# Interface substitutions in a minibinder against the flagellar protein FliJ

Target, flagellar FliJ protein: MNQWTNLDTEETLLQAKREEQEKKMKQLEACRSDYQNHFKEIGNFLFRLQLSYQKSNTFTSIETFTTEFSHQSRRLMNGFDECQHYEMIQQQKITQKLDEISFEKRKILLEDQNT

Starting binder: MVTDKEVEKVINVLRQIIELIDNGANFDIDDFIELAEAMGLPEEAEKLKKAKNKKEEKEAAKELLQAIIKKLEEIQKRKKQ

Structure prediction before any mutation:
Amino acid sequence: MNQWTNLDTEETLLQAKREEQEKKMKQLEACRSDYQNHFKEIGNFLFRLQLSYQKSNTFTSIETFTTEFSHQSRRLMNGFDECQHYEMIQQQKITQKLDEISFEKRKILLEDQNT
Amino acid sequence: MVTDKEVEKVINVLRQIIELIDNGANFDIDDFIELAEAMGLPEEAEKLKKAKNKKEEKEAAKELLQAIIKKLEEIQKRKKQ
Repeated sequence: MNQWTNLDTEETLLQAKREEQEKKMKQLEACRSDYQNHFKEIGNFLFRLQLSYQKSNTFTSIETFTTEFSHQSRRLMNGFDECQHYEMIQQQKITQKLDEISFEKRKILLEDQNT
Repeated sequence: MVTDKEVEKVINVLRQIIELIDNGANFDIDDFIELAEAMGLPEEAEKLKKAKNKKEEKEAAKELLQAIIKKLEEIQKRKKQ
């Protein structure tokens, strides 16, 4: 019974941690999607602006802005991908620990039946 | 985790375009109207369409870019929560 209570306490804490992990994953994907959609339209606009002014004295400035936008938007998307990958690994670790607890609880139940 | 520096640098690109407009750069208003419609900003699109002179065009274009900056900042705030 003391072993069961300790397993049950740990299981409850891990289930709560998993719920928080799932919320974080959803928030990451929502933010990533919103930025990606906005960056697509801003990128299209910057491309058209660059074409309209390719012979103007403002072209070098617009070309520089478009390059910086493309670079930084790509870095942001890659950063979201890296964060999502890290969170997926943490979720796998929590699932493995919960599976181990489930196995130990089953083992205790079977031992009780043999008494 | 990627820092908020990338978001701030993207926002700064939009601010630099606002500075070009303030310094007299002349842009095709149709490019701004298309952007406003694509970004779901119909009030800003209407203000651009109703502009009667260069002063009104500049103000409407700047207001559009500021509204887009606000959209990006709102996502940034949501990410921090």

None of these binders has been made or assayed; all structures and binding effects are computed predictions.

## 1. Binder positions 9, 35 and 72

The first variant puts threonine in place of Lys9, lysine in place of Leu35 and isoleucine in place of Leu72. The originals touch, respectively, target Gln72; Glu41 and Phe45; and Tyr35, His38 and Phe39. Grafting these swaps onto the starting binder greatly loosens its predicted grip. No reliable complex emerges, perhaps partly because lysine brings charge against an aromatic ring. The starting binder remains the parent, the best design so far.

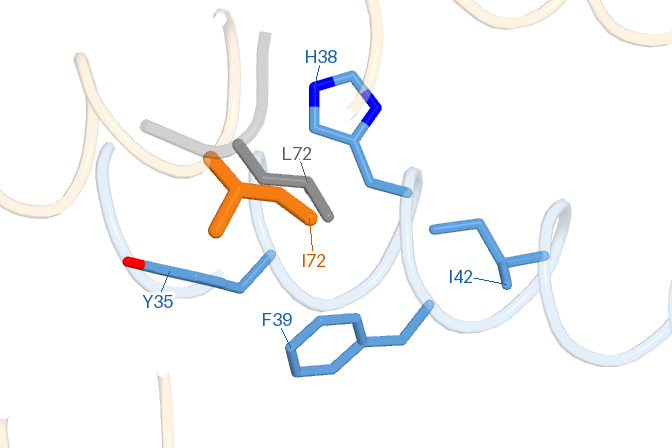
Isoleucine (orange) in place of binder Leu72 (gray), with target Tyr35, His38 and Phe39 (blue). Throughout, dashed lines are the polar contacts of just the one model drawn; some don't hold up in repeat predictions, and the text doesn't count them.

## 2. Binder positions 16, 39 and 75

Glutamate goes in place of Gln16, which touches target Phe65. Tyrosines replace Met39, against target His38 and Glu41, and Ile75, against target Cys31, Asp34 and Tyr35. These swaps within the binding region strongly disfavor predicted binding and are dropped. The binder cannot be placed confidently; the added rings may be too bulky.

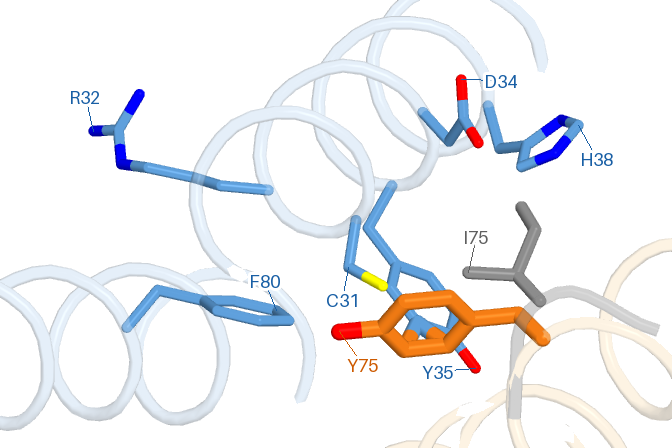
Tyrosine in place of binder Ile75, with target Cys31, Asp34 and Tyr35.

## 3. Binder positions 13, 17 and 35

Serine stands in place of Val13, leucine in place of Ile17 and alanine in place of Leu35. Val13 meets target Phe65, Glu68 and Phe69, Ile17 shares Phe65, and Leu35 covers target Glu41 and Phe45. In this variant, predicted recognition is far poorer, so the parent stays. No dependable binding mode appears, plausibly because serine and alanine offer the rings too little nonpolar surface.

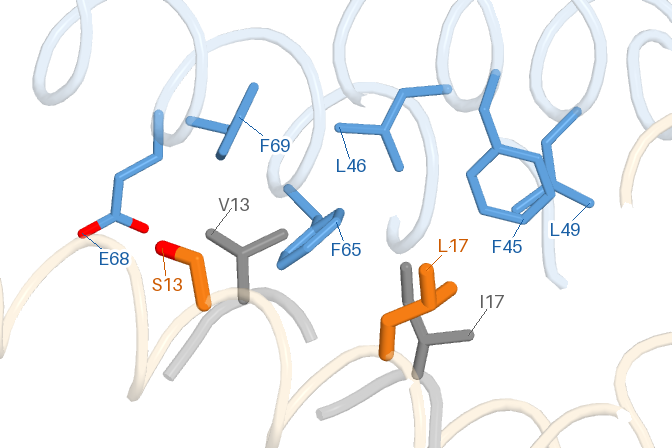
Serine and leucine in place of binder Val13 and Ile17, with target Phe45, Phe65 and Phe69.

## 4. Binder positions 9 and 79

Arginine goes in place of Lys9, which touches target Gln72, and leucine in place of Lys79, which touches target Phe80. Given both, the binder is expected to bind better, and this variant becomes the parent. Arg9 keeps its contact and adds a salt bridge to target Glu68. Leu79 also keeps its partner and, along with binder Arg78, reaches target Cys31. Either the charge pair or the nonpolar packing could account for the gain.

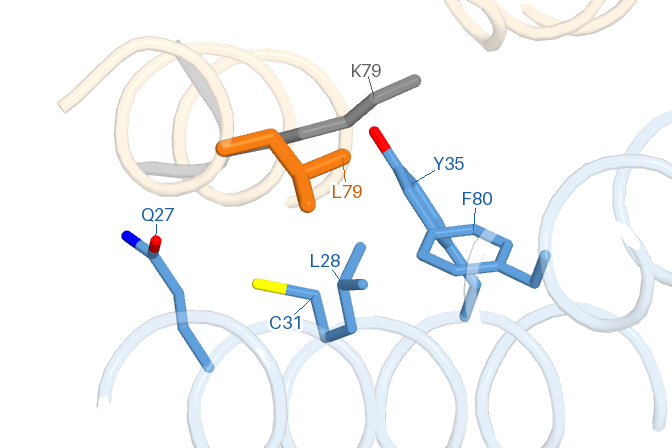
Leucine in place of binder Lys79, with target Cys31 and Phe80.

## 5. Binder position 13

The sole swap is isoleucine in place of Val13, amid target Phe65, Glu68 and Phe69. For this swap, predicted binding is higher, and it is carried forward. Ile13 has the same partners, although binder Val10 leaves target Gln72. The extra carbon probably fills the space beside the rings more fully.

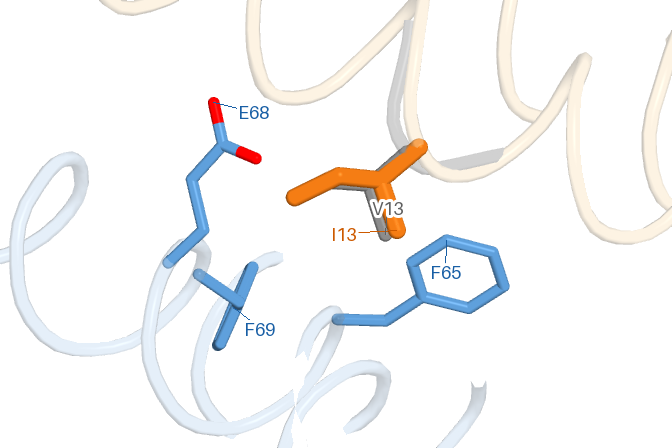
Isoleucine in place of binder Val13, with target Phe65, Glu68 and Phe69.

## 6. Binder positions 3, 6 and 32

This variant has isoleucine in place of Thr3, alanine in place of Glu6 and tyrosine in place of Phe32. Thr3 touches target Leu76 and Phe80, Glu6 touches target Leu76 and pairs with Arg75, and Phe32 rests on target Phe45. Grafting the three onto the parent improves its predicted grip, and all are kept.

Ile3 adds target Gly79, Ala6 lies against target Gln72 and Leu76 without the salt bridge, and Tyr32 retains its partner. Binder Leu65 gains target Phe45, while binder Phe27 loses its hold on target Leu49 and Tyr53. A more nonpolar face around target Leu76 may help, but no swap is isolated.

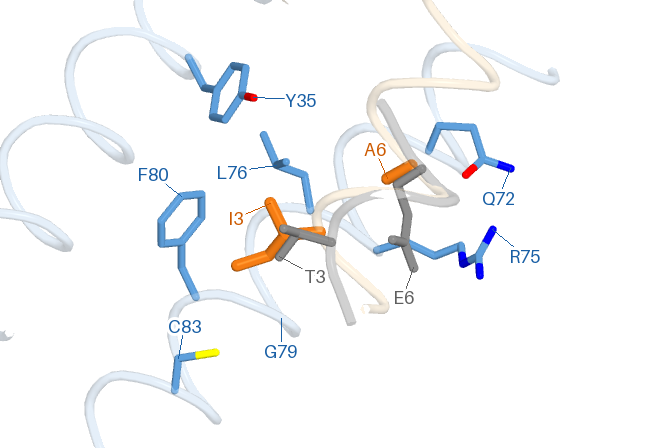
Isoleucine and alanine in place of binder Thr3 and Glu6, with target Arg75, Leu76 and Phe80.

## 7. Binder positions 3, 35 and 72

Threonine returns in place of Ile3, with phenylalanine in place of Leu35 and alanine in place of Leu72. The outgoing residues meet, respectively, target Leu76, Gly79 and Phe80; Glu41 and Phe45; and Tyr35 and His38. Together these interface swaps strongly disfavor modelled binding and are discarded. The complex is too uncertain to interpret, though disturbed packing at any of these sites could contribute.

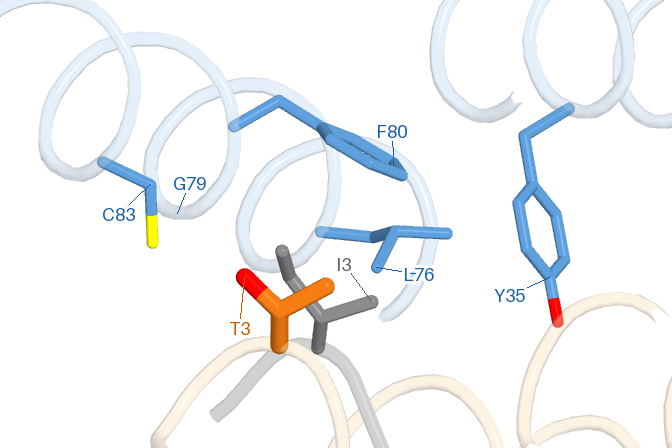
Threonine in place of binder Ile3, with target Leu76, Gly79 and Phe80.

## 8. Binder positions 2 and 72

Aspartate goes in place of Val2, beside target Arg75, and phenylalanine in place of Leu72, against target Tyr35 and His38. In this variant, predicted recognition is intact but no better, and the parent stays. Phe72 adds target Phe39, while Asp2 nears target Glu82 and binder Lys5 nears target Arg75. Repulsion between like charges may offset the added packing.

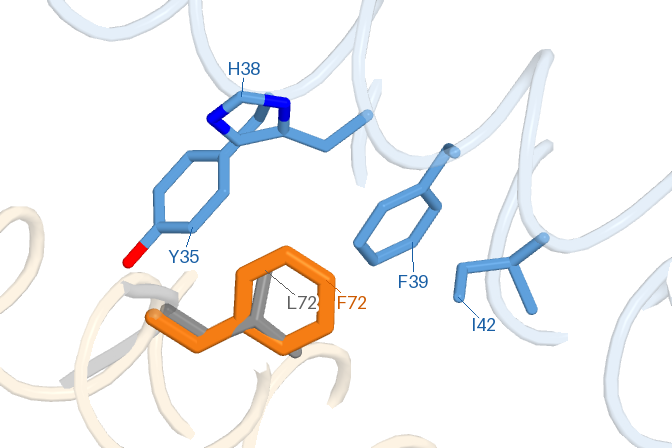
Phenylalanine in place of binder Leu72, with target Tyr35, His38 and Phe39.

## 9. Binder positions 13 and 72

Arginines stand in place of Ile13, amid target Phe65, Glu68 and Phe69, and Leu72, against target Tyr35 and His38. Given these swaps, the binder is expected to bind far worse, and neither is kept. No trustworthy arrangement results, probably because burying charge among aromatic rings is costly.

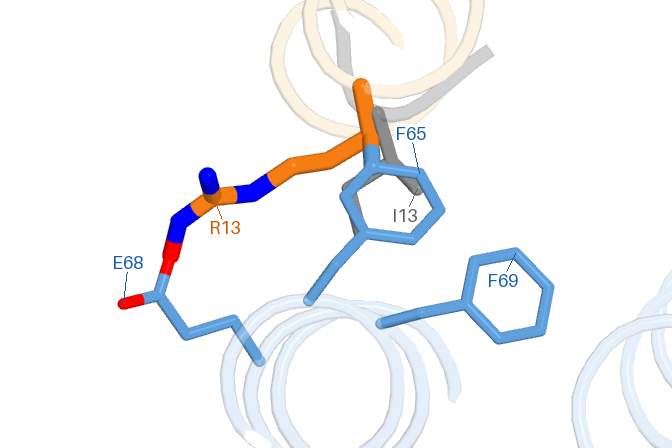
Arginine in place of binder Ile13, with target Phe65, Glu68 and Phe69.

## 10. Binder position 72

Methionine goes in place of Leu72, which contacts target Tyr35 and His38. For this swap, computed binding is steady, and leucine stays. Met72 trades target His38 for Phe39 and preserves the backbone hydrogen bond to target Tyr35. A flexible nonpolar chain appears to be an adequate substitute.

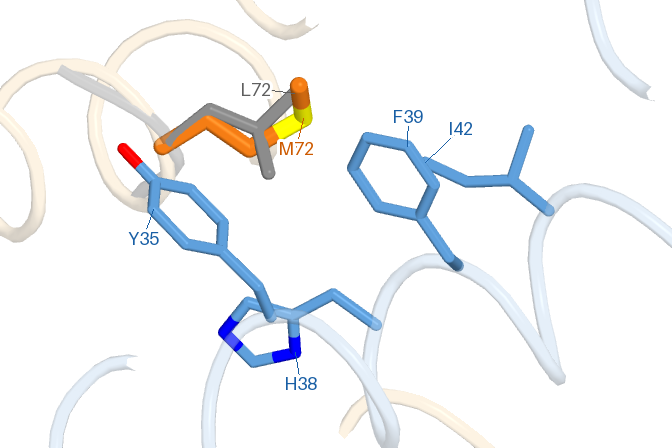
Methionine in place of binder Leu72, with target Tyr35, His38 and Phe39.

## 11. Binder positions 31 and 34

Leucine stands in place of Asp31, which touches target Arg48 and Leu49 and hydrogen-bonds to Ser52. Aspartate replaces Glu34, a salt-bridge partner of target Arg48. Grafting both onto the parent leaves its predicted grip essentially unchanged, so neither is adopted. Asp34 keeps the bridge, while Leu31 loses the hydrogen bond and gains target Phe45, possibly an even exchange.

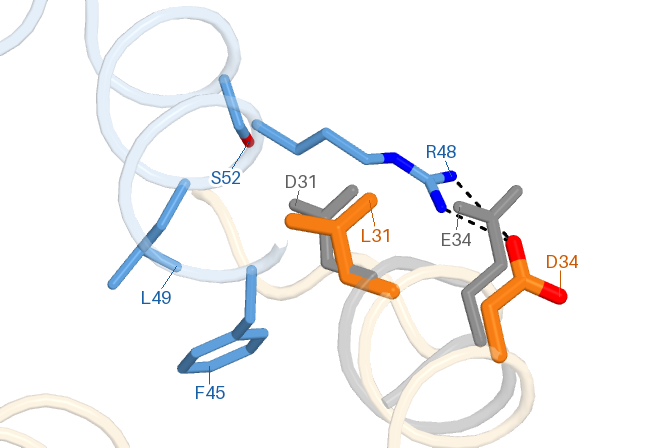
Leucine and aspartate in place of binder Asp31 and Glu34, with target Phe45, Arg48 and Ser52.

## 12. Binder position 20

Phenylalanine goes in place of Leu20, which leans on target Phe65. This swap has a roughly neutral influence on predicted binding and is not retained. The ring additionally reaches target Ser61 and Ile62; the contacts do not explain why this brings no benefit.

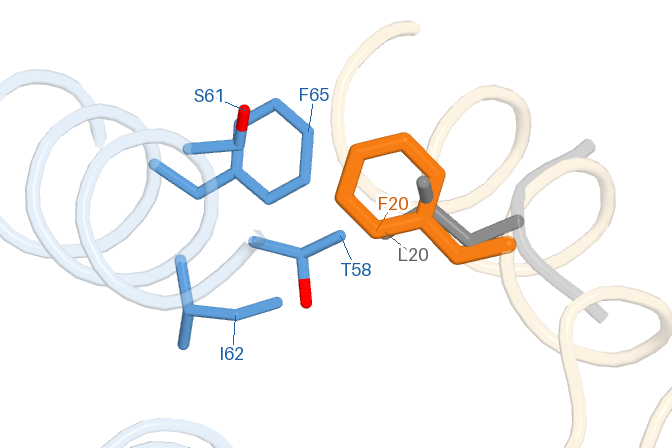
Phenylalanine in place of binder Leu20, with target Ser61, Ile62 and Phe65.

## 13. Binder positions 26 and 34

Proline stands in place of loop residue Asn26, which has a backbone hydrogen bond to target Tyr53, and lysine in place of Glu34, paired with target Arg48. In this variant, modelled recognition is about the same, and the parent stays. The hydrogen bond survives, and Lys34 touches the arginine without a salt bridge, suggesting that the bridge contributes little.

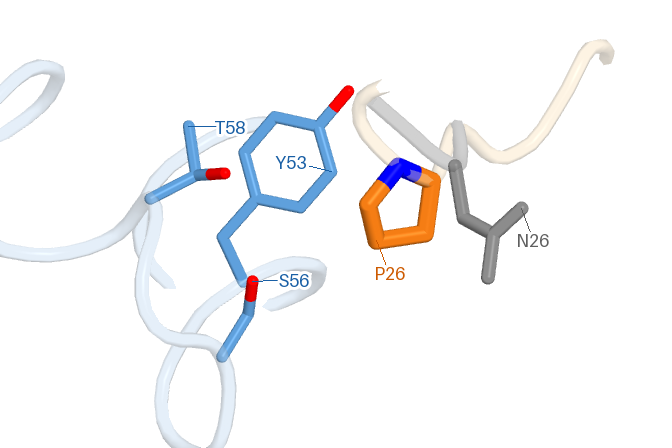
Proline in place of binder Asn26, with target Tyr53, Ser56 and Thr58.

## 14. Binder positions 13, 31 and 71

Tryptophan goes in place of Ile13, tyrosine in place of Asp31 and glycine in place of Lys71. The originals contact, respectively, target Phe65, Glu68 and Phe69; Arg48, Leu49 and Ser52; and His38. Given all three, the binder is expected to bind worse, and they are dropped. Trp13 adds target Gln72, Tyr31 gains target Phe45 but loses Leu49 and the Ser52 hydrogen bond, and Gly71 scarcely reaches the histidine. Crowding by the rings or glycine's weakening of the helix may be responsible.

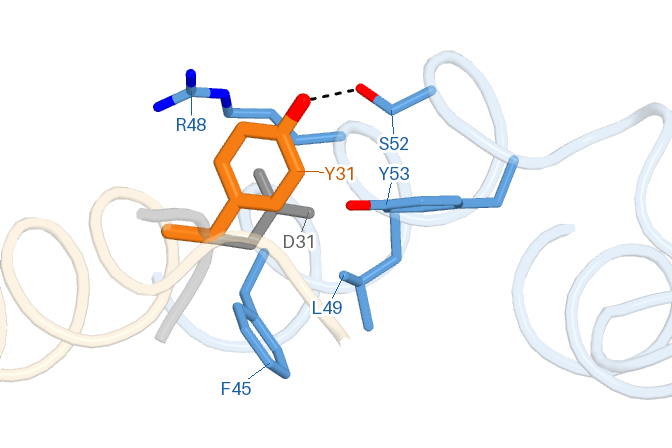
Tyrosine in place of binder Asp31, with target Phe45, Arg48 and Ser52.

## 15. Binder positions 27 and 34

Valine stands in place of Phe27, which only grazes target Tyr53, and lysine in place of Glu34, the partner of target Arg48. For this pair, predicted binding is steady, and the parent stays. Val27 remains marginal and Lys34 again keeps contact without the bridge, so both original side chains seem dispensable.

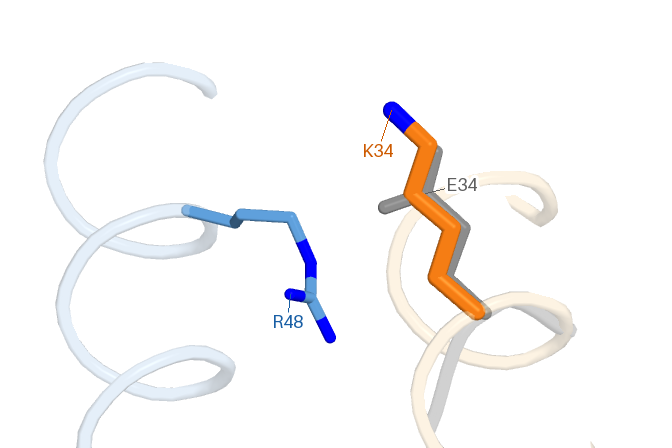
Lysine in place of binder Glu34, with target Arg48.

## 16. Binder positions 6 and 72

Methionine goes in place of Ala6, against target Gln72 and Leu76, and phenylalanine in place of Leu72, against target Tyr35 and His38. Grafting these onto the parent loosens its predicted grip, and neither is kept. Phe72 adds target Phe39 and Ile42, Met6 trades target Gln72 for Arg75, and binder Arg9 loses its bridge to target Glu68. Since variant 8 tolerates Phe72, methionine's bulk is the likelier cause.

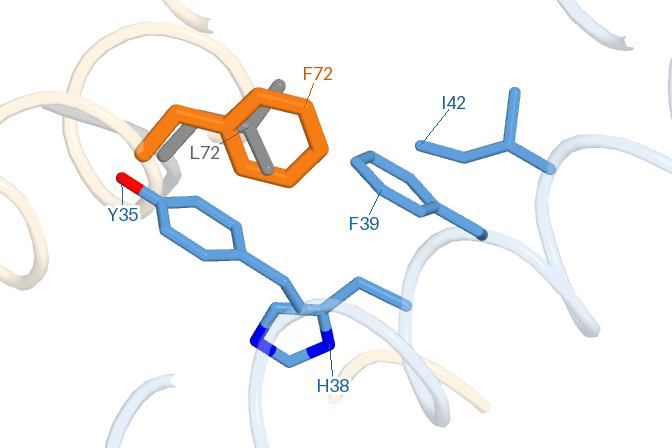
Phenylalanine in place of binder Leu72, with target Tyr35, Phe39 and Ile42.

## 17. Binder position 26

Leucine stands in place of Asn26, linked by a backbone hydrogen bond to target Tyr53. This swap within the binding region is predicted to be neutral and is not adopted. Leu26 lies against the tyrosine instead, and that packing may compensate for the lost bond.

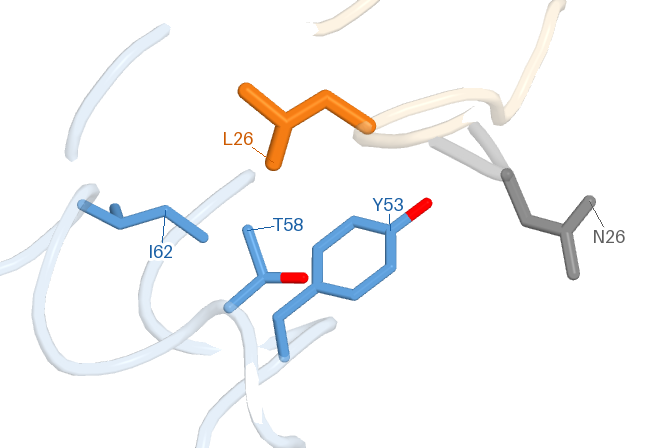
Leucine in place of binder Asn26, with target Tyr53, Thr58 and Ile62 and the old binder overlaid on the new pose.

## 18. Binder positions 7, 38 and 75

Leucines go in place of Val7, Ala38 and Ile75, which touch, respectively, target Tyr35; Glu41; and Cys31, Asp34 and Tyr35. In this variant, predicted recognition is far poorer, and the parent stays. Leu7 and Leu38 keep their partners, but Leu75 loses target Cys31, and binder Asp31 loses target Leu49 and Ser52. The new shapes may shift the helices, although these modest losses hardly explain so large a drop.

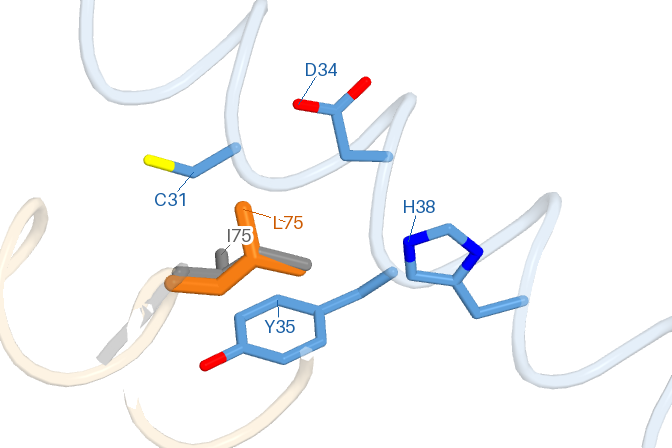
Leucine in place of binder Ile75, with target Cys31, Asp34 and Tyr35.

## What FliJ asks of a binder

Variant 6 is the best overall, with far better predicted binding than the start. Its swaps, accumulated over variants 4 to 6, give Ile3, Ala6, Arg9, Ile13, Tyr32 and Leu79.

Final binder: MVIDKAVERVINILRQIIELIDNGANFDIDDYIELAEAMGLPEEAEKLKKAKNKKEEKEAAKELLQAIIKKLEEIQKRLKQ

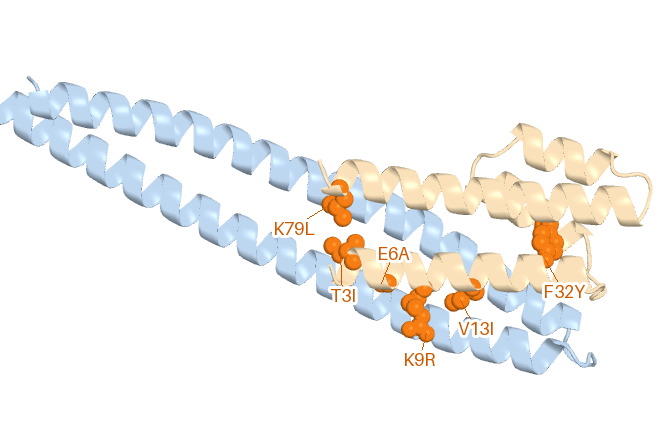
The final complex, with the target pale blue, the binder pale orange and side chains differing from the start as orange spheres.

The predictions favor well-fitted nonpolar side chains along FliJ's aromatic-rich helical surface. The clearest case is binder Ile13 against target Phe65 and Phe69. Binder Ile3, a small Ala6 and Leu79 around target Leu76 and Phe80 are favored in combinations, as are Arg9 opposite target Glu68 and Tyr32 on target Phe45. Binder position 72 suits leucine or methionine against target Tyr35. Binder Leu35 and Ile75 seem best preserved, since every variant altering either fares far worse, though always alongside other swaps.

Binder positions 20, 26, 27, 31 and 34 accept some change without predicted gain, so extra contacts alone do not ensure improvement. On the evidence of combined swaps, the predictions argue against positive charges or very small side chains at binder positions 13, 35 and 72, and against methionine at 6 or tryptophan at 13.